A phenylalanine side chain, projecting from a helix toward a set of largely nonpolar strands, marked the site studied here on the ATP-PPase domain of glutamine-hydrolyzing GMP synthase from Cupriavidus necator. The binder was a helical miniprotein of 63 residues. All structures and outcomes were predictions, with no experimental measurements behind them.

Target sequence: WVMRDHIEEAVAKIREQVGDEEVILGLSGGVDSSVAAALIHRAIGDQLTCVFVDHGLLRQDEGKLVMEMFVGRLHAKVVHIDASEQFLGHLAGVTDPEQKRKIIGREFVEVFQAEARKLSNAKWLAQGTIYPDVVESGGTKTKKATTIKSHHNVGGLPETLGLKLLEPLRDLFKDEVRELGVALGLPPEMVYR

Starting binder: GEELRRRIEEYMAEALRGMKEELREEMYELAKENGDKPAAIIVFFFFEFYDSLKELLEELDNQ

Here is the predicted structure of the unmutated complex.
């Protein structure tokens, strides 16, 4: 098994699936979304738009690392939503954990809605779904109670909305995703966090 | 139409099961406010950030 051949196969498959259509992907700061973004960007370049919501509560320097890697080094198209003032301002003085959760959830949604309207021309939604996510989301072995991340082809809803799912890491385990990330040039701070 | 709207509502209800009720209601209202395709994108992006949001909430509980 050769990682370079795997990358070439994955790139070719992504190009064949996507054609000249546009893809959007959420950059969460996690390894899975970062590896998916790097792989898809290698395949389709500027047809990929990454959306990074910086809520200001990531680990020290993680937001800078994401922007430096994807914008500075890869020249990927990244919509950086700096929501840090909004999140931190509304959390100020709040001590109740349940109230914190409400505020964070509400602010997250509010930040996305304006950008979601701008991105509605995309044809593909990309996810960093990996194999354990697929198995875990359905309980032990069932997919009945799967999350939106793991089985979004149920009932064909994304296609009904004119959106297709792109899950290039779906058959990989976490260690394979990390190895792929290294081969794609992601820094150790991003791959092994 | 009405059938498309019904299928979107079923998808959102199923995708949001297990979430805190307040977040579920907010996502549903966004669908009504922004139209079906933007609503699906909002839900999709929310789940893309789910692990980050979950981790953040856990860190705040431990402060």
């Amino acid at each position: 098994w050769v990682m370079r051949d795997h990358i070439e196969e994955a790139v070719a498959k992504i190009r064949e699936q996507v054609g000249d259509e546009e893809v959007i992907l959420g950059l969460s700061g996690g390894v899975d979304s970062s590896v998916a973004a790097a792989l898809i960007h290698r395949a389709i370049g500027d047809q990929l738009t990454c959306v990074f919501v910086d809520h200001g509560l990531l680990r020290q320097d993680e937001g800078k690392l994401v922007m430096e890697m994807f914008v500075g080094r890869l020249h990927a198209k990244v919509v950086h939503i700096d929501a840090s003032e909004q999140f931190l301002g509304h959390l100020a003085g709040v001590t109740d954990p349940e109230q914190k959760r409400k505020i964070i959830g509400r602010e997250f949604v509010e930040v996305f809605q304006a950008e979601a309207r701008k991105l509605s021309n995309a044809k593909w939604l990309a996810q960093g779904t990996i194999y354990p996510d697929v198995v875990e989301s359905g309980g032990t072995k069932t997919k009945k109670a799967t999350t939106i991340k793991s089985h979004h082809n149920v009932g064909g809803l994304p296609e009904t909305l004119g959106l297709k799912l792109l899950e290039p890491l779906r058959d990989l385990f976490k260690d394979e995703v990390r190895e792929l990330g290294v081969a794609l040039g992601l820094p150790p701070e991003m791959v092994y966090r | 139409g009405e059938e498309l709207r019904r299928r979107i509502e079923e998808y959102m209800a199923e995708a949001l099961r297990g979430m805190k009720e307040e977040l579920r209601e907010e996502m549903y209202e966004l669908a009504k406010e922004n139209g079906d395709k933007p609503a699906a994108i909002i839900v999709f992006f929310f789940f893309e950030f789910y692990d980050s949001l979950k981790e953040l909430l856990e860190e705040l509980d431990n402060q």

That phenylalanine was target Phe108, and the starting binder had no reliable placement against the target. Each candidate was made by changing binder residues in the parent sequence, the best design up to that point.

The first candidate carried Tyr11His in helix 1, where the tyrosine had no assignable contacts. Predicted binding improved, and this became the parent sequence. The binder now took a defined position, but His11 made no lasting contact with the target, so the contacts did not explain the gain.

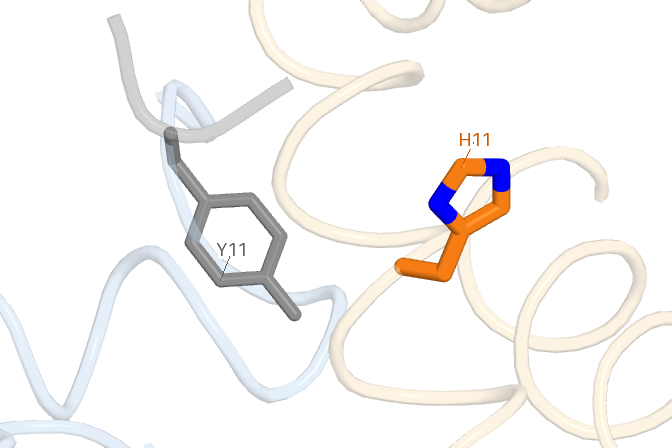
Tyr11His, with the old binder laid onto the new pose, the old side chain gray and the new one orange; target residues, blue in close-ups, are too distant to appear. Here and below, any dashes link polar atoms that lie close in one sampled model; some don't hold up in repeat predictions, and the text doesn't count them.

The next candidate combined Arg6Tyr, Phe45Glu and Phe49Ile. Arg6 had no stable partner, but on helix 3 Phe45 lay against target Ile24, Leu25, Gly26, Val51, Phe108 and Phe112, and Phe49 against target Val53, His55 and Phe108. The changes greatly weakened predicted affinity. No reliable placement remained. Burying a carboxylate among nonpolar groups is costly, which made Glu45 a plausible cause, although it was not tested alone.

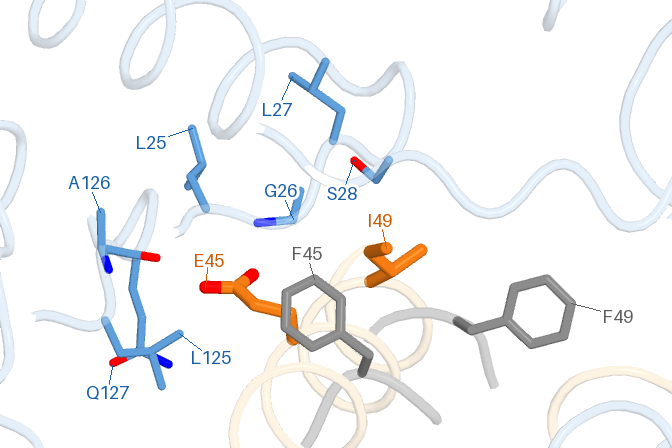
Phe45Glu and Phe49Ile near target Leu25 to Ser28 and Leu125 to Gln127.

Glu10Tyr, Phe44Leu and Phe47Thr followed. Glu10 had no regular contact, Phe44 rested on target Leu125, Gln127, Asn153 and Val154, and Phe47 on target Asn153. In a word, the prediction was worse, though only probably so. The binder shifted, bringing Leu44 against target Leu125, Gly155 and Pro158 and Thr47 against target His151, while Tyr10 grazed target Lys100. These contacts may not have repaid the loss of two large rings.

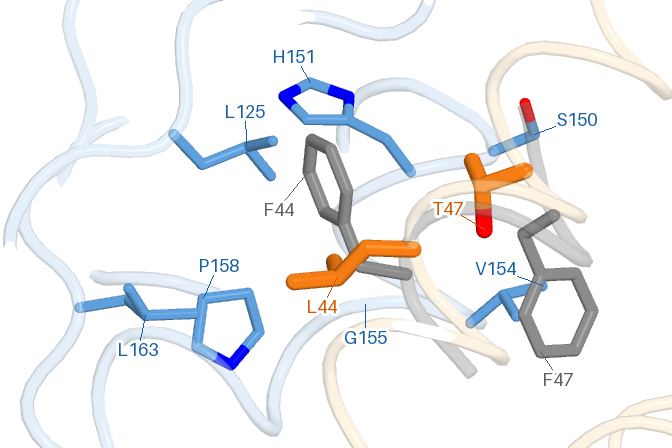
Phe44Leu and Phe47Thr with target Leu125, His151, Gly155 and Pro158.

Phe44His alone replaced the ring lying on target Leu125, Gln127, Asn153 and Val154. With this change, the modelled interaction was probably undermined. His44 kept only Leu125, and the binder moved, gaining contacts through its Arg5 but losing others along helix 2. The smaller, more polar ring apparently covered this patch less well.

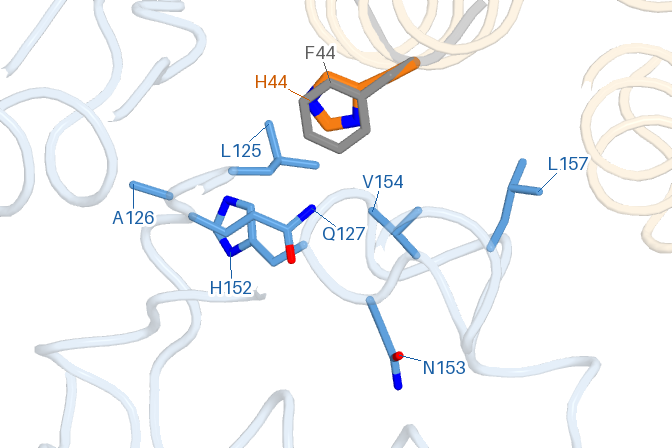
Phe44His with target Leu125, Gln127, Asn153 and Val154.

Glu9Gln and Glu48Gln each exchanged a negative charge for a neutral amide. Glu9 had no steady partner, whereas Glu48 packed against target Gln127 and hydrogen-bonded to it. Predicted binding suffered. The binder no longer held a definite position, and the loss could not be assigned to either change separately.

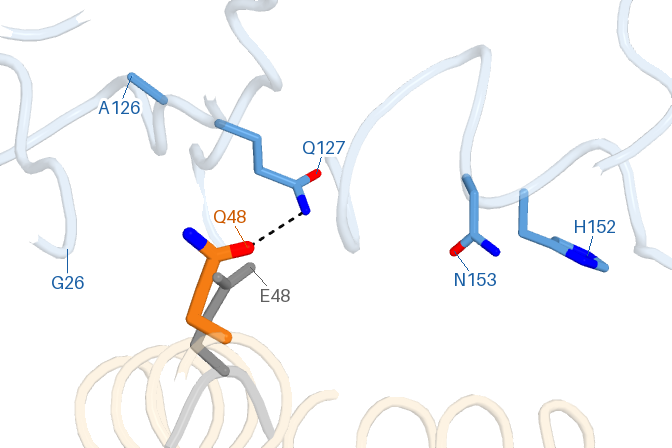
Glu48Gln with target Gly26, Ala126 and Gln127.

Phe44Ile put a branched aliphatic side chain in place of the ring on target Leu125, Gln127, Asn153 and Val154. The change sharply weakened expected affinity and left no dependable pose. Isoleucine is also hydrophobic, so the result suggested that nonpolar character alone was insufficient here and that shape mattered in this parent sequence.

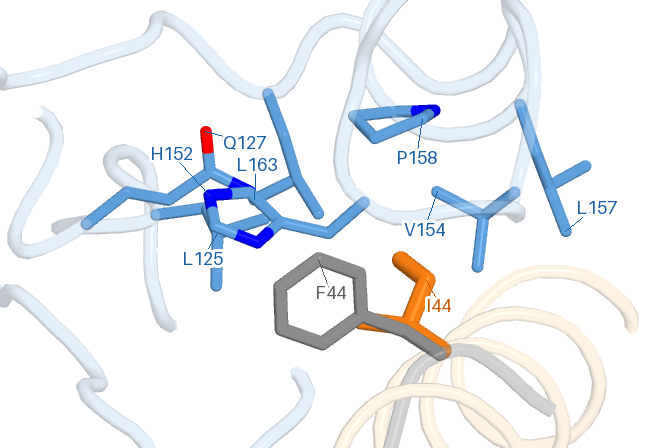
Phe44Ile with target Leu125, Gln127, Val154 and Leu157.

Arg17Ala, Asp51Pro and Asp61Asn were made together. Arg17 had no persistent contact, Asp51 brushed target Asn153, and Asp61 just reached target Pro97 and Lys100. The computed verdict, in short, was far worse. The binder could not be placed reliably. Proline lacks the backbone hydrogen that a helix uses for bonding and may have disrupted helix 3, though its effect was not isolated.

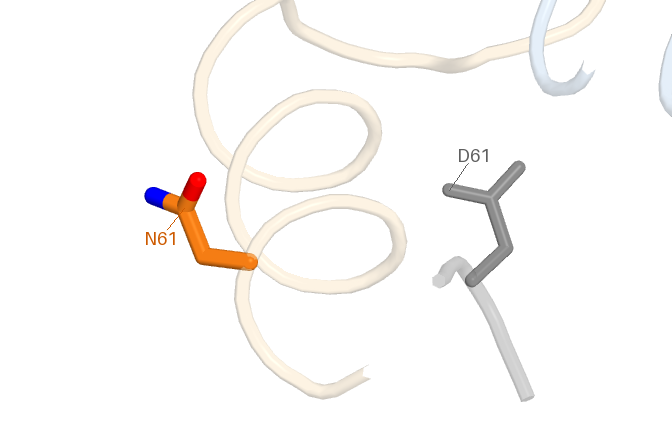
Asp61Asn, with the old binder laid onto the new pose and no target residue near enough to draw.

Another candidate joined Met27Leu, Phe44His and Asp51Pro. Met27, on helix 2, lay against target Gly105, Phe44 covered the patch around target Leu125, and Asp51 skimmed target Asn153. Owing to these changes, the predicted interaction was undermined. No clear pose emerged, and a proline within helix 3 was again one possible reason.

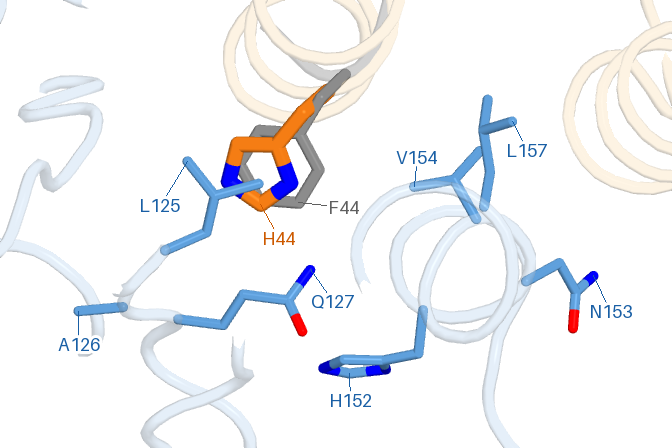
Phe44His in the three-change candidate, with target Leu125, Gln127 and Asn153.

Glu48Ser shortened the side chain that hydrogen-bonded to target Gln127. Modelled binding suffered, and the binder lost its defined placement. Serine can also form hydrogen bonds, but it probably could not span the distance from helix 3 to the target strand.

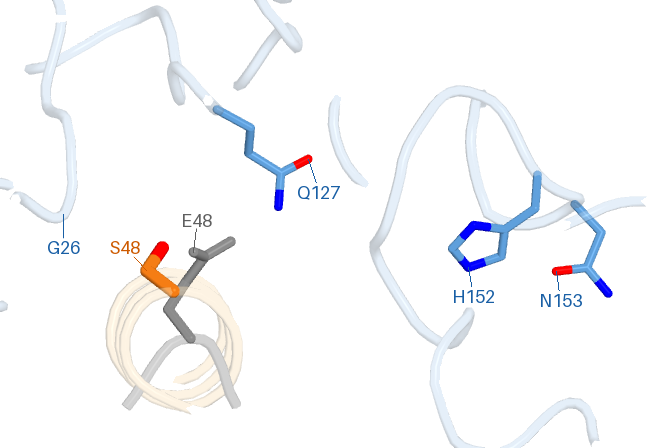
Glu48Ser with target Gly26, Gln127, His152 and Asn153.

Arg17Ala was then paired with Glu48Gln, altering one residue with no steady contact and one bonded to target Gln127. The pair left predicted affinity about as it was, and the parent sequence was retained. In a shifted pose, Gln48 lay on target Gly26 and hydrogen-bonded to the backbone of target Ala126, while binder Arg7 met target Leu157, Thr160 and Leu161. Some helix 3 packing was lost. Taken with the serine result, this suggested that reach mattered more than charge at position 48.

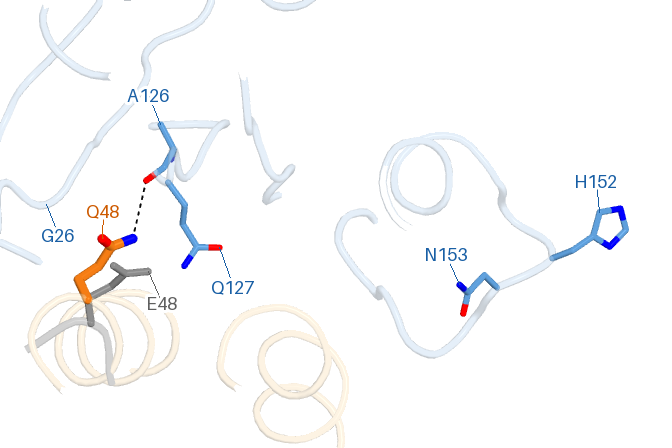
Glu48Gln with target Gly26, Ala126, Gln127 and Asn153.

Arg5Lys and Asp36Ser changed a helix 1 residue without a fixed partner and a loop residue that lightly touched target Leu161. Summed up in a word, the prediction was worse. The binder had no trustworthy pose, a result that such sparse contacts did not explain.

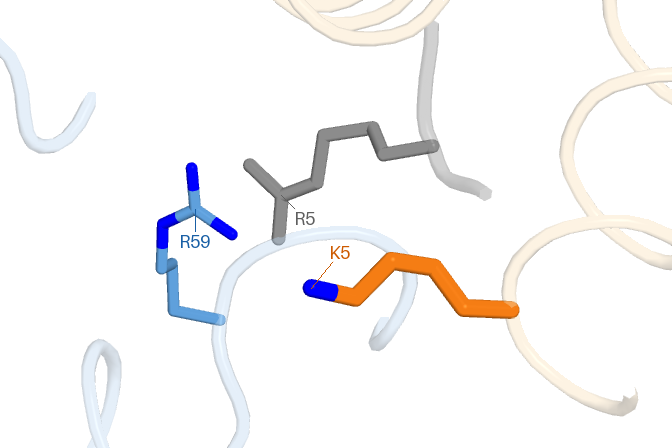
Arg5Lys near target Arg59, with the old binder laid onto the new pose.

Asn34Phe came next, together with Phe44His. Asn34, on helix 2, hydrogen-bonded to target Gln113 and Arg117, while Phe44 occupied the patch around target Leu125. The modelled interaction was essentially undisturbed in strength, and neither change was kept. The binder shifted, with Phe34 against target Val109, Gln113 and Arg117, and His44 touching target Leu125 and hydrogen-bonding to target Ser150. Since Phe44His alone had probably been harmful, the added ring may have compensated.

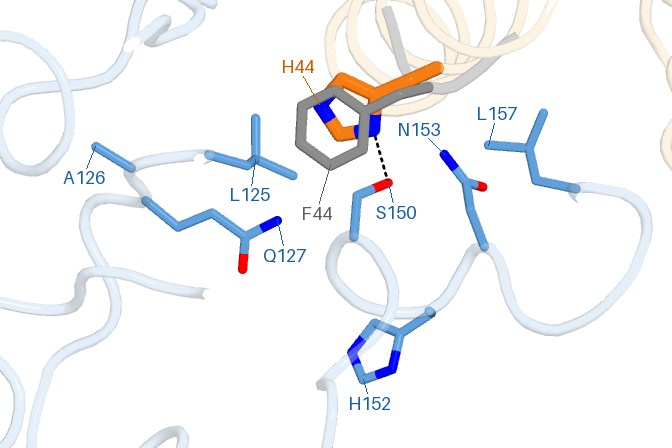
Phe44His with target Leu125, Gln127 and Ser150.

Glu10Arg and Phe49Met reversed a charge with no regular partner and replaced the ring lying on target Val53, His55 and Phe108. Computed binding suffered, and no settled pose was found. Flexible methionine may have filled that space less well than a flat ring, although the charge reversal could also have contributed.

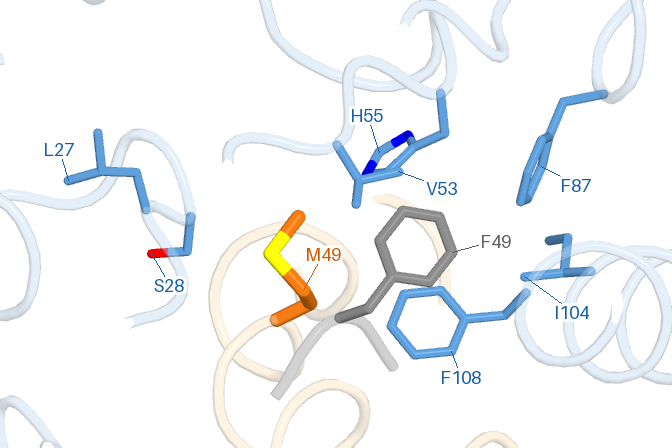
Phe49Met with target Val53, His55, Phe87 and Phe108.

Ile42Tyr and Phe44Thr both fell in helix 3. Ile42 touched target Phe108, Val109, Phe112, Gln113 and Ala116, and Phe44 touched target Leu125, Gln127, Asn153 and Val154. The pair greatly improved predicted affinity, and this candidate became the parent sequence. Tyr42 lay along target Val109, Phe112, Gln113 and Ala116, while Thr44 kept only Leu125.

The binder had also moved. Its Met27, Ala31 and Asn34 gave up contacts with the target helix, and its Arg5 now packed against target Val109, formed a salt bridge with target Glu110 and hydrogen-bonded to target Gln113. Phe44His had produced the same exchange without benefit, so the movement alone seemed insufficient. A larger residue at 42 and a smaller one at 44 may together have suited the new orientation.

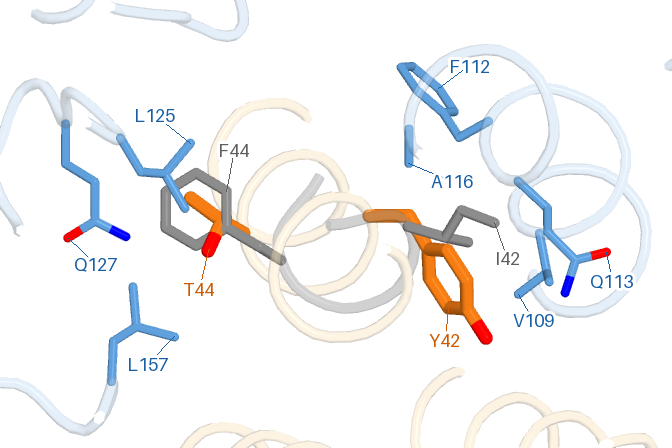
Ile42Tyr and Phe44Thr with target Val109, Phe112, Gln113, Ala116 and Leu125.

Glu9Gln was tried alone in this parent sequence, where Glu9 lay against target Arg106 and Val109. Put briefly, the prediction was much worse. The binder lost its defined position. Glutamine is nearly the same size as glutamate, so the charge probably mattered, perhaps through attraction to target Arg106, although no salt bridge had been seen there.

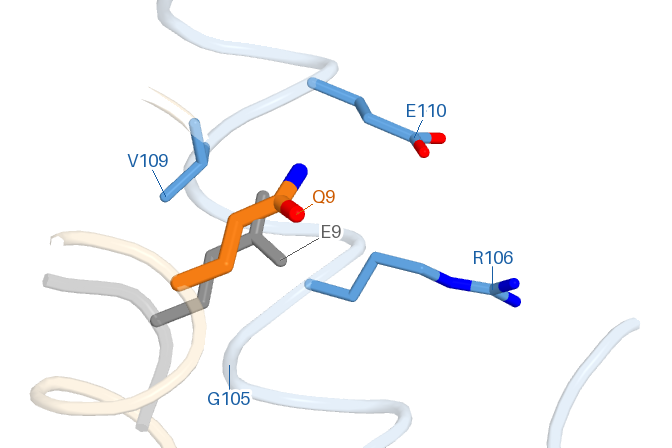
Glu9Gln with target Gly105, Arg106, Val109 and Glu110.

Thr44Phe, Glu59Arg and Asp61Asn were introduced together. Thr44 touched target Leu125, Glu59 rested on target Leu57, and Asp61 formed a salt bridge with target Lys100. Through these changes the predicted interaction was strongly reinforced, and all three passed into the parent sequence. The restored Phe44 covered target Leu125 and Gln127, Arg59 added a hydrogen bond to the backbone of target Leu57, and Asn61 hydrogen-bonded to target Lys100. Binder Glu48 also regained its bond to target Gln127. Fuller packing on the strand and better anchoring of the helix end were both plausible reasons, but no single change could be credited.

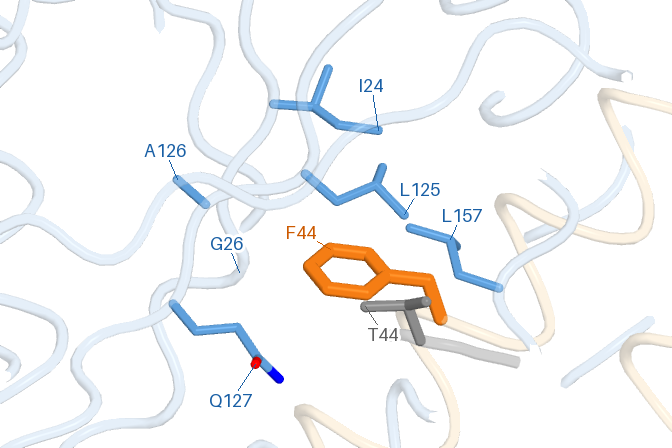
Thr44Phe with target Ile24, Gly26, Leu125 and Gln127.

Arg17Gly removed a side chain that now formed a salt bridge with target Glu98 and lay against the similarly charged target Arg101. Predicted binding was practically unaffected, and the change was not carried forward. Gly17 only grazed Arg101. Losing an attraction and a repulsion together may have left the balance even.

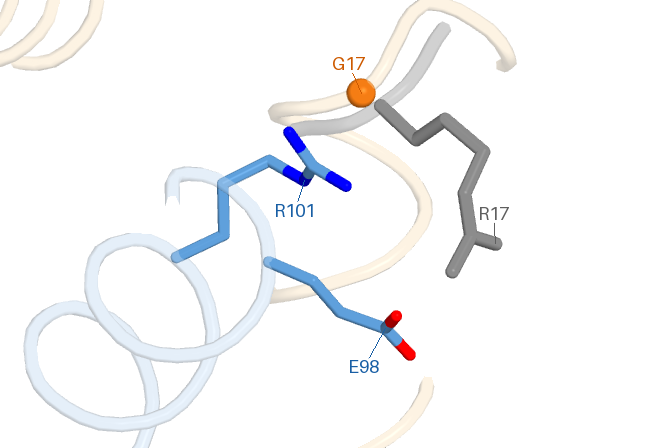
Arg17Gly with target Glu98 and Arg101.

Ile41Lys replaced a side chain nestled among target Ile24, Ala116 and Leu163. The change severely weakened computed affinity. Lys41 touched target Phe112 and Leu163 and hydrogen-bonded to the backbone of target Ala122, but binder Lys37 lost its bonds to the backbone of target Ser120 and Ala122. The new bond probably could not offset placing a charge in a nonpolar pocket and displacing a neighbour.

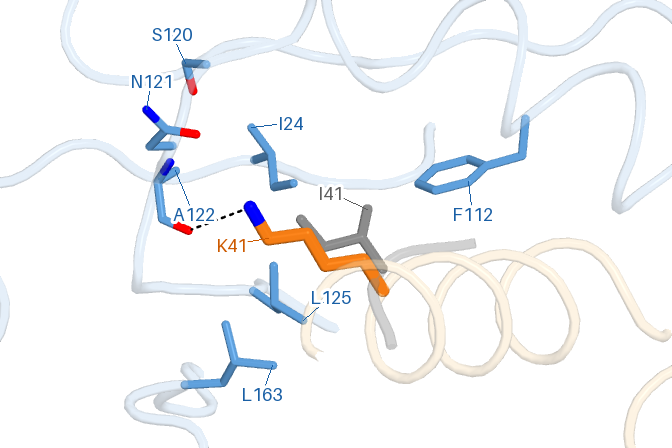
Ile41Lys with target Ile24, Phe112, Ser120, Ala122 and Leu163.

The best design overall was the candidate made by Thr44Phe, Glu59Arg and Asp61Asn. It had a confidently modelled interface and was predicted to bind far better than the start. Because position 44 had returned to phenylalanine, its net changes were Tyr11His, Ile42Tyr, Glu59Arg and Asp61Asn.

Final binder: GEELRRRIEEHMAEALRGMKEELREEMYELAKENGDKPAAIYVFFFFEFYDSLKELLERLNNQ

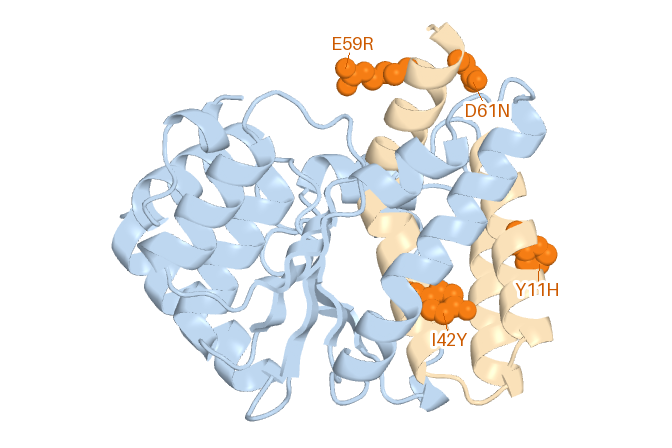
The final complex, with the target pale blue, the binder pale orange and the side chains that differ from the start as orange spheres.

The predictions favored a long helix presenting a broad hydrophobic face to this target. Binder Phe45 and Phe49 formed its centre, against target Phe108, Phe112 and the adjoining strands. Around them, the favored arrangement had a nonpolar residue at 41, tyrosine at 42 and phenylalanine at 44, although threonine served there alongside Tyr42. Binder Leu53, Leu56, Leu57 and Leu60, which were never varied, extended this face toward target Phe87, Leu91 and Ile104.

At the rim, the predictions favored a long polar side chain at binder position 48 near target Gln127, and hydrogen-bonding residues at 37, 59 and 61. On helix 1, Arg5 paired with target Glu110, and position 9 did best with its glutamate, whereas the side chain at 17 was dispensable. The predictions disfavored a charge at 41, a short side chain at 48 and isoleucine at 44. On the weaker evidence of combined changes, they also argued against giving up the rings at 45 and 49 or placing proline within helix 3.